Interviewer: The target is the RanBD1 domain of Ran-specific GTPase-activating protein 1 from Saccharomyces cerevisiae: HFEPVVHLEKVDVKTMEEDEEVLYKVRAKLFRFDADAKEWKERGTGDCKFLKNKKTNKVRILMRRDKTLKICANHIIAPEYTLKPNVGSDRSWVYACTADIAEGEAEAFTFAIRFGSKENADKFKEEFEKAQEINKK

The starting minibinder is: ETMEEFLRKNFSPEEARLIRQILEEGARDGGMSLQTYFEMLRRLFYLVKRDDERGDGFLDDYRKDQ

Predicted complex (target, then binder):
């Protein structure tokens, strides 16, 4: 029985790369703003990937936490998002995301995302804006 | 801490002028009051400053290329 019916667990693993191309990868630390607590909460640290779906031609951010590999960011890089500078840091960006599905259902967040260097932050912005252009059409 | 106290304490006058523009644009684009946006970014500023001063594992993660 070469294709056992228990391969459902393989299906859970296979959603990531067979239909997507990795356009960009960078290490990042992600925070979200909790408006009720009036605090920034750490959401995850790990590889932030820009993935282009080969069928739809849409580019999304997918970010997984180190060690646990749980998804901490999953959203289309929408053309209307705007990366805003942080005050006093040139290694981070702030943006409002209207529909992140890392937890399954779409949620709106204000994210702050930090990088290891100014060079990485600048490259992130460049690639983010390229992805927005792709997503316009 | 008021926005003027924050700006005067942490930045040169030239930097403060640019940061005020950043705050005003961010608040407008985010559909929130300047005060609300300022408080959000003020909290981020101190969080980031503390992380930068501690040199926690954040920098080590970025220095370990695969």
């Amino acid at each position: 029985h070469f294709e056992p019916v228990v391969h459902l667990e393989k299906v859970d693993v296979k959603t990531m790369e067979e239909d997507e191309e990795v356009l960009y990868k960078v290490r990042a630390k992600l925070f979200r703003f909790d408006a009720d607590a009036k605090e920034w909460k750490e959401r995850g640290t790990g590889d932030c990937k820009f993935l282009k779906n080969k069928k739809t031609n849409k580019v999304r951010i997918l970010m997984r936490r180190d060690k646990t590999l749980k998804i901490c960011a999953n959203h289309i890089i929408a053309p209307e998002y705007t990366l805003k500078p942080n005050v006093g840091s040139d290694r981070s960006w702030v943006y409002a995301c209207t529909a992140d599905i890392a937890e399954g259902e779409a949620e709106a967040f204000t994210f702050a995302i930090r990088f290891g260097s100014k060079e990485n932050a600048d490259k992130f912005k460049e690639e983010f804006e390229k992805a927005q252009e792709i997503n316009k059409k | 801490e008021t926005m003027e106290e924050f700006l005067r304490k942490n930045f040169s006058p030239e930097e403060a002028r640019l940061i005020r523009q950043i705050l005003e644009e961010g608040a407008r684009d985010g559909g929130m009051s300047l005060q609300t946006y300022f408080e959000m970014l003020r909290r981020l500023f101190y969080l980031v400053k503390r992380d930068d001063e501690r040199g926690d594992g954040f920098l080590d993660d970025y220095r370990k290329d695969q």

Designer: Every structure and change in binding here is a computed prediction, not a measurement.

Interviewer: What does the binder mutation L41->M do?

Designer: It scores level with the start, which remains the current lead. Leucine and methionine at this helix 3 position both rest against the target's V87 and V94, so either hydrophobic side chain seems to fit.

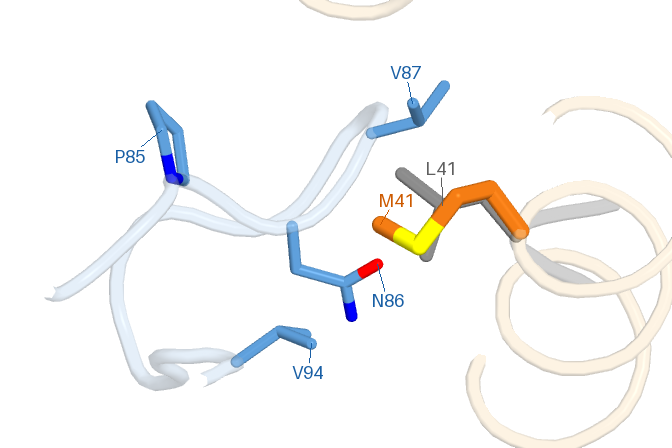
L41->M beside target V87 and V94, with the old side chain gray, the new one orange and target residues blue. Here and below, any dashes link polar atoms that lie close in one sampled model; only those that persist from model to model count as bonds in the text.

Interviewer: What about L23->Y/R43->Y/F58->Y/Y62->Q?

Designer: That is expected to reduce affinity sharply. In helix 3, R43's hydrogen bond to the backbone of target K38 disappears, while the tail's Q62 loses touch with target R27. Y23 reaches target V87 from helix 2, but binder F6, L41 and F45 leave it. Crowding there is plausible, though no single mutation can be blamed.

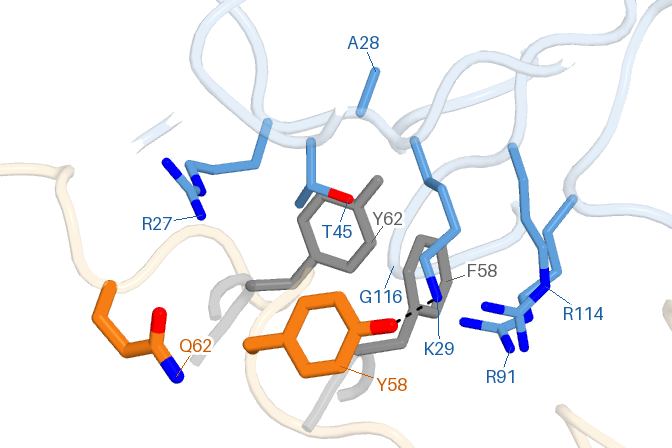
F58->Y/Y62->Q near target R27, K29 and T45.

Interviewer: And Y37->E alone?

Designer: It scores far below the current lead. Y37, in helix 3, only grazes target K84, whereas glutamate forms a salt bridge with it. However, the binder shifts, and its F6, F11 and I22 lose target V87, G88 and P85, respectively. The charge pair apparently cannot repay that lost packing.

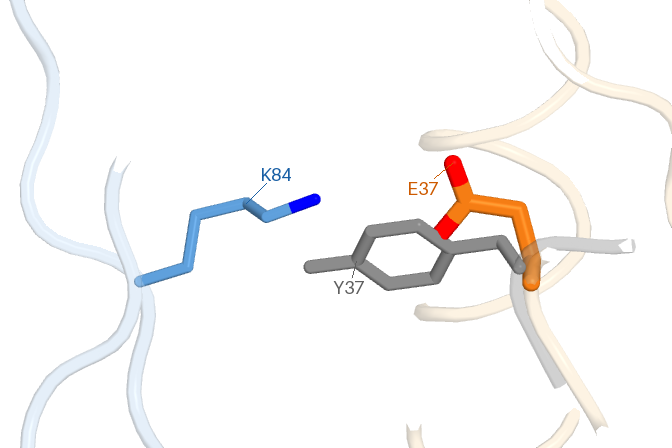
Y37->E beside target K84.

Interviewer: How does F45->V/D51->R/D61->S fare?

Designer: It is predicted to diminish binding greatly. The binder cannot be placed reliably, so only the old contacts offer clues. Valine may be too small to cover target V87 and G88 as F45 does, and arginine puts a positive charge where D51 pairs with target R114.

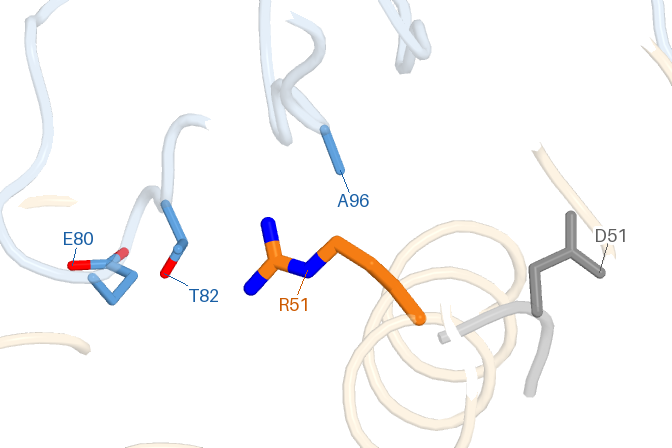
D51->R, with the old binder laid onto the new pose, near target E80, T82 and A96.

Interviewer: What happens with D29->Y/D51->E/Y62->W?

Designer: Predicted binding hardly moves. In helix 2, Y29 trades a salt bridge with target K84 for hydrogen bonds to the target backbone at T82 and A96. E51 pairs with target K29 and R114 but approaches the target's negative E42, while W62 spreads over target K29 and R114 through G116. Gains and costs may cancel.

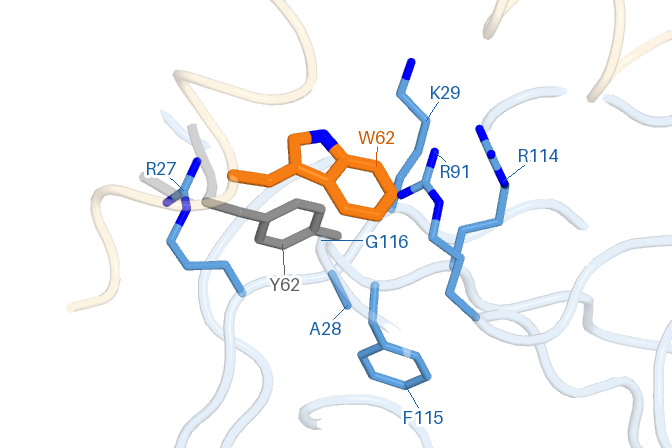
Y62->W near target K29, R114, F115 and G116.

Interviewer: And F11->N?

Designer: Affinity is expected to fall steeply. In the loop after helix 1, phenylalanine lies against target G88, where the lack of a side chain lets a ring approach the backbone. Polar asparagine finds no lasting contact, the binder shifts, and its L41 leaves target V87. The ring probably helps seat the binder.

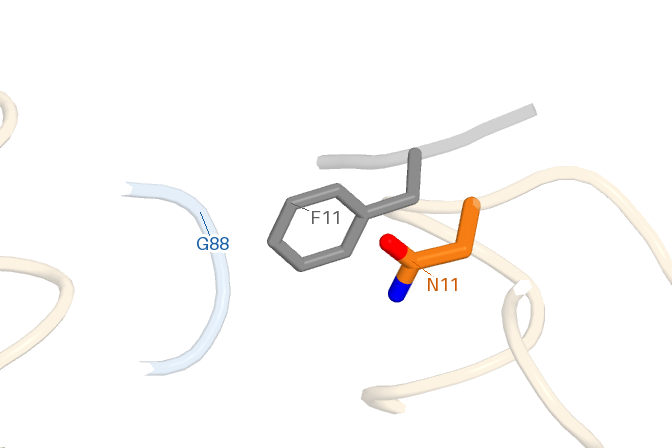
F11->N beside target G88.

Interviewer: What comes of D29->V/F58->N/D61->S/Y62->D?

Designer: It roughly ties with the current lead. V29 gives up the salt bridge to target K84 and touches target T82. In the tail, N58 makes a backbone hydrogen bond to target R27, while S61 and D62 have no stable partners. The tail's aromatic rings look dispensable in this combination.

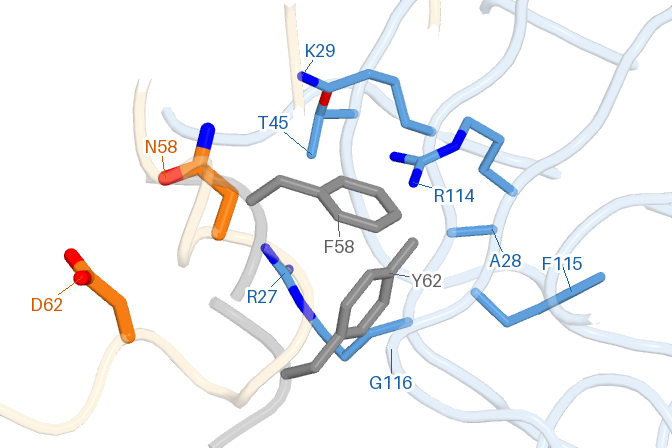
F58->N/Y62->D near target R27, K29 and T45.

Interviewer: And D29->Q/F58->L/D61->S/Y62->D?

Designer: No real change in affinity is predicted, so the start is still the current lead. Q29 stays against target K84 without the charge pair, and L58 touches target A28, K29, R114 and F115. Both binder positions appear to accept varied chemistry.

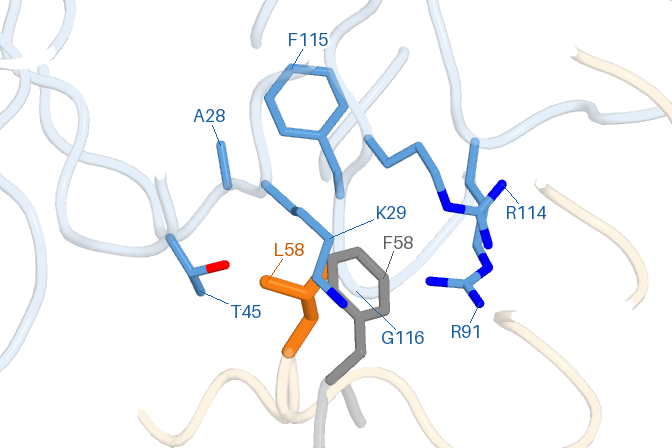
F58->L near target A28, K29, R114 and F115.

Interviewer: How about L41->M/V48->F/D60->G/Y62->D?

Designer: This is predicted to boost binding, and it becomes the current lead. In helix 3, F48 keeps valine's contact with target R114 and also reaches target F31, plausibly burying more hydrophobic surface. M41 adds target N86, and D62 hydrogen-bonds to the backbone of target G116, while position 60 stays unengaged. L41->M is neutral alone, but the trial cannot divide the credit.

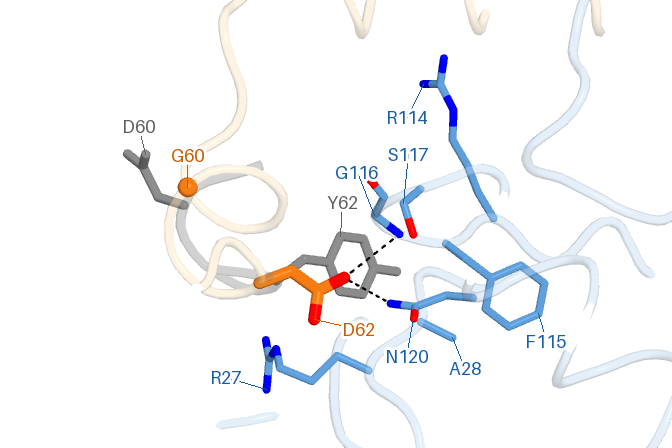
D60->G/Y62->D near target R27, F115 and G116.

Interviewer: What does I19->A do on that background?

Designer: It scores above the current lead and is carried forward. Isoleucine in helix 2 presses on target V87, which alanine only brushes. Binder I22 now meets that valine, while M41 and F45 in helix 3 leave it. The smaller residue may let the helices settle differently, though the contacts alone don't explain the gain.

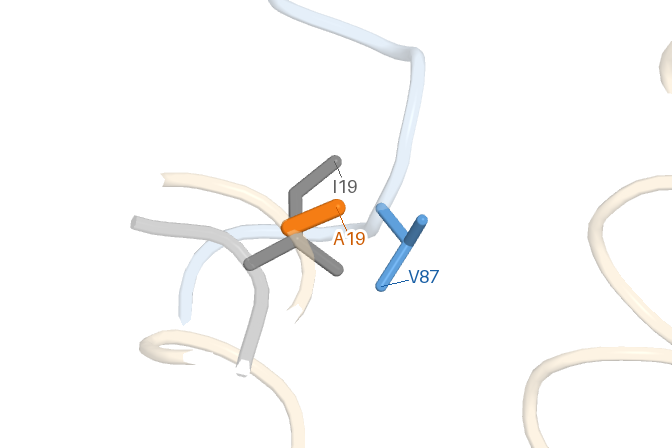
I19->A beside target V87.

Interviewer: And D29->V/D51->M/F58->A?

Designer: The set is expected to enhance affinity, so all three join the current lead. D51 by now only skims the target, whereas M51 lies against target K29 and F31, a lysine stem and a ring that should suit a flexible nonpolar chain. V29 replaces a salt bridge with packing against target T82 and K84. A58 largely releases target K29, and binder L59 gains target F115. Their separate contributions are unresolved.

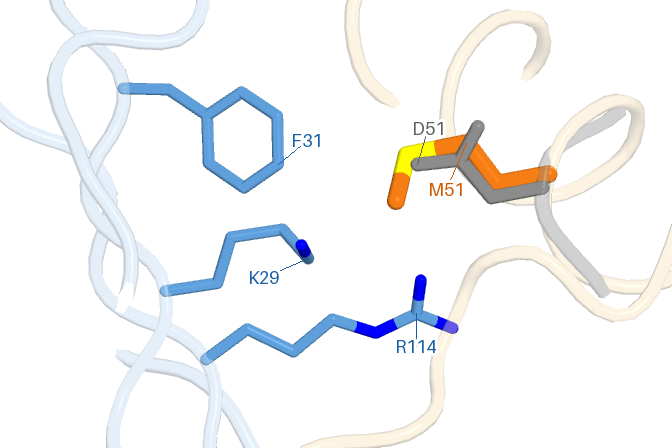
D51->M beside target K29, F31 and R114.

Interviewer: What about F48->M?

Designer: Predicted affinity holds steady, and F48 stays. Methionine touches the same target residues, F31 and R114, suggesting that hydrophobic reach matters more here than an aromatic ring.

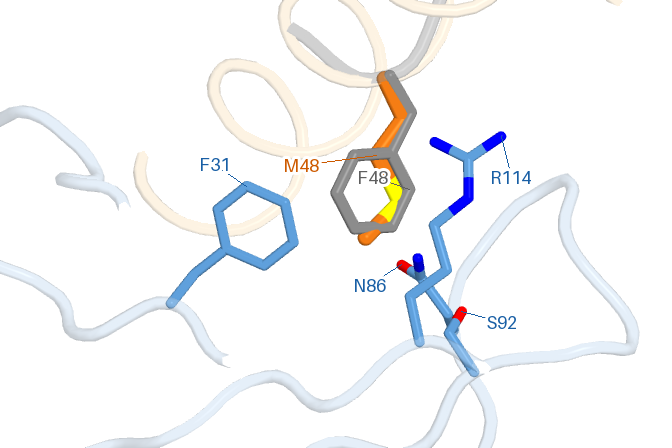
F48->M beside target F31 and R114.

Interviewer: And F45->H/F48->M/K64->D?

Designer: Together they are predicted to diminish binding. H45 hydrogen-bonds to the backbone of target V87 but gives up phenylalanine's packing against target G88. D64 forms a salt bridge with target R65, while binder L59 loses target K29 and F115. Since F48->M is neutral alone, the more polar ring or the rearranged tail is the likelier cost.

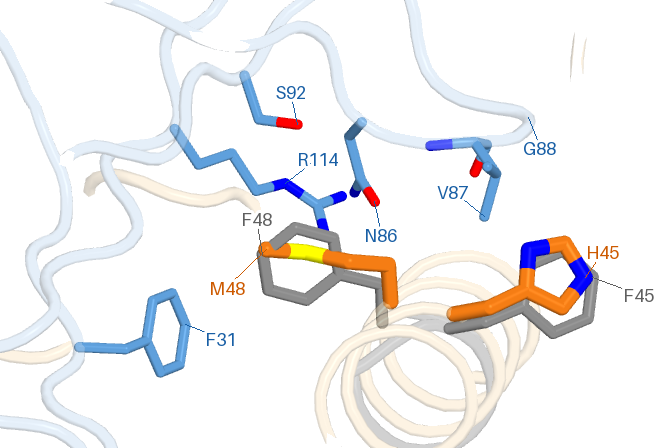
F45->H/F48->M near target F31, V87, G88 and R114.

Interviewer: How does Y37->W/F48->M/K64->D compare?

Designer: It scores below the current lead. W37 keeps target K84 and adds target V94, M48 retains its partners, and D64 touches target Y24. Yet binder F6, I22 and L23 all lose target V87. The larger ring may disturb that cluster, although K64->D, shared with the previous trial, could also be responsible.

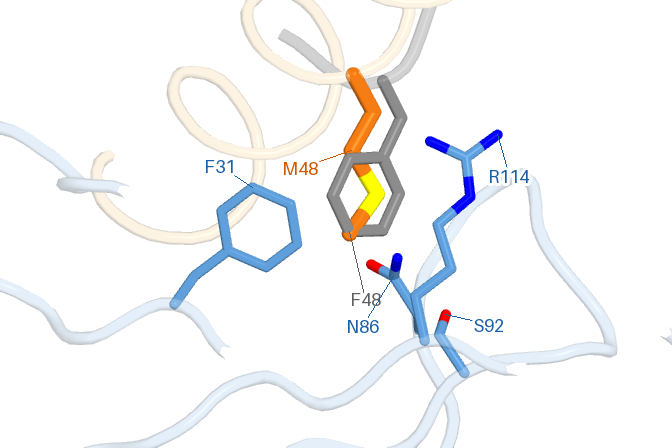
F48->M near target F31, N86, S92 and R114.

Interviewer: What happens with I22->T/M40->F/Q66->Y?

Designer: That is expected to reduce affinity substantially. The smaller, polar T22 keeps target P85 but loses target V87, as does binder F6. F40 retains methionine's contacts with target F33, W40 and T110, though nearby binder R43 stops packing against target K38. Y66 adds target K25. Thinner hydrophobic cover or a rigid ring's poorer fit could each contribute.

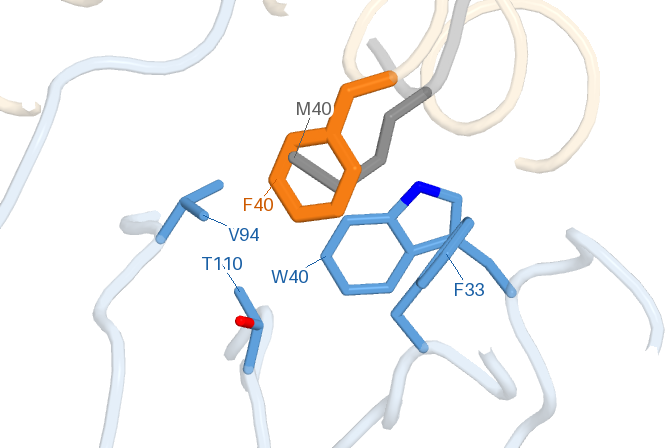
M40->F beside target F33, W40 and T110.

Interviewer: Which design ranks highest overall?

Designer: The one carrying I19->A/D29->V/L41->M/V48->F/D51->M/F58->A/D60->G/Y62->D. It scores far above the start, with a confidently predicted interface.

Its sequence is: ETMEEFLRKNFSPEEARLARQILEEGARVGGMSLQTYFEMMRRLFYLFKRMDERGDGALGDDRKDQ

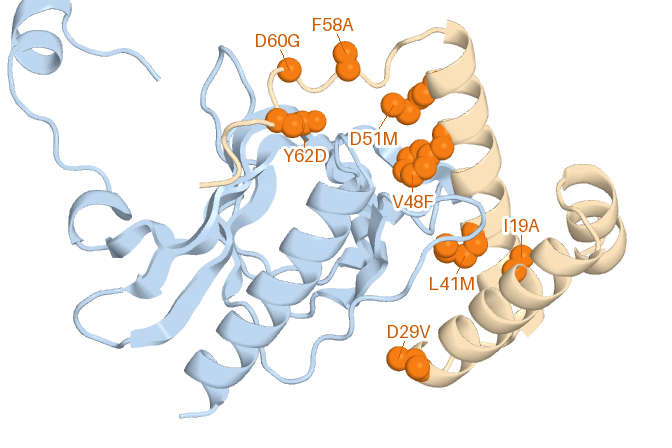
The final complex, with the target pale blue, the binder pale orange and side chains that differ from the start as orange spheres.

Interviewer: So what does this target want from a binder?

Designer: The predictions favor hydrophobic cover around the target's P85 to G88 loop, supplied by binder F6, F11, I22, L23, M41 and F45, with a small residue at 19. Single mutations most directly support keeping F11 and Y37 and choosing A19.

Along helix 3, they favor nonpolar side chains at 40, 44, 47, 48 and 51, facing the target's aromatic F31, F33 and W40, with phenylalanine or methionine serving at 48. Polar contacts frame that surface: binder R43 bonds to the backbone of target K38, and binder D52 pairs with target R91 and R114, though neither is tested alone. Binder position 29 and much of the tail are more permissive.

They disfavor asparagine at 11, glutamate at 37, and combinations that win new hydrogen bonds or salt bridges while giving up packing around target V87 and G88.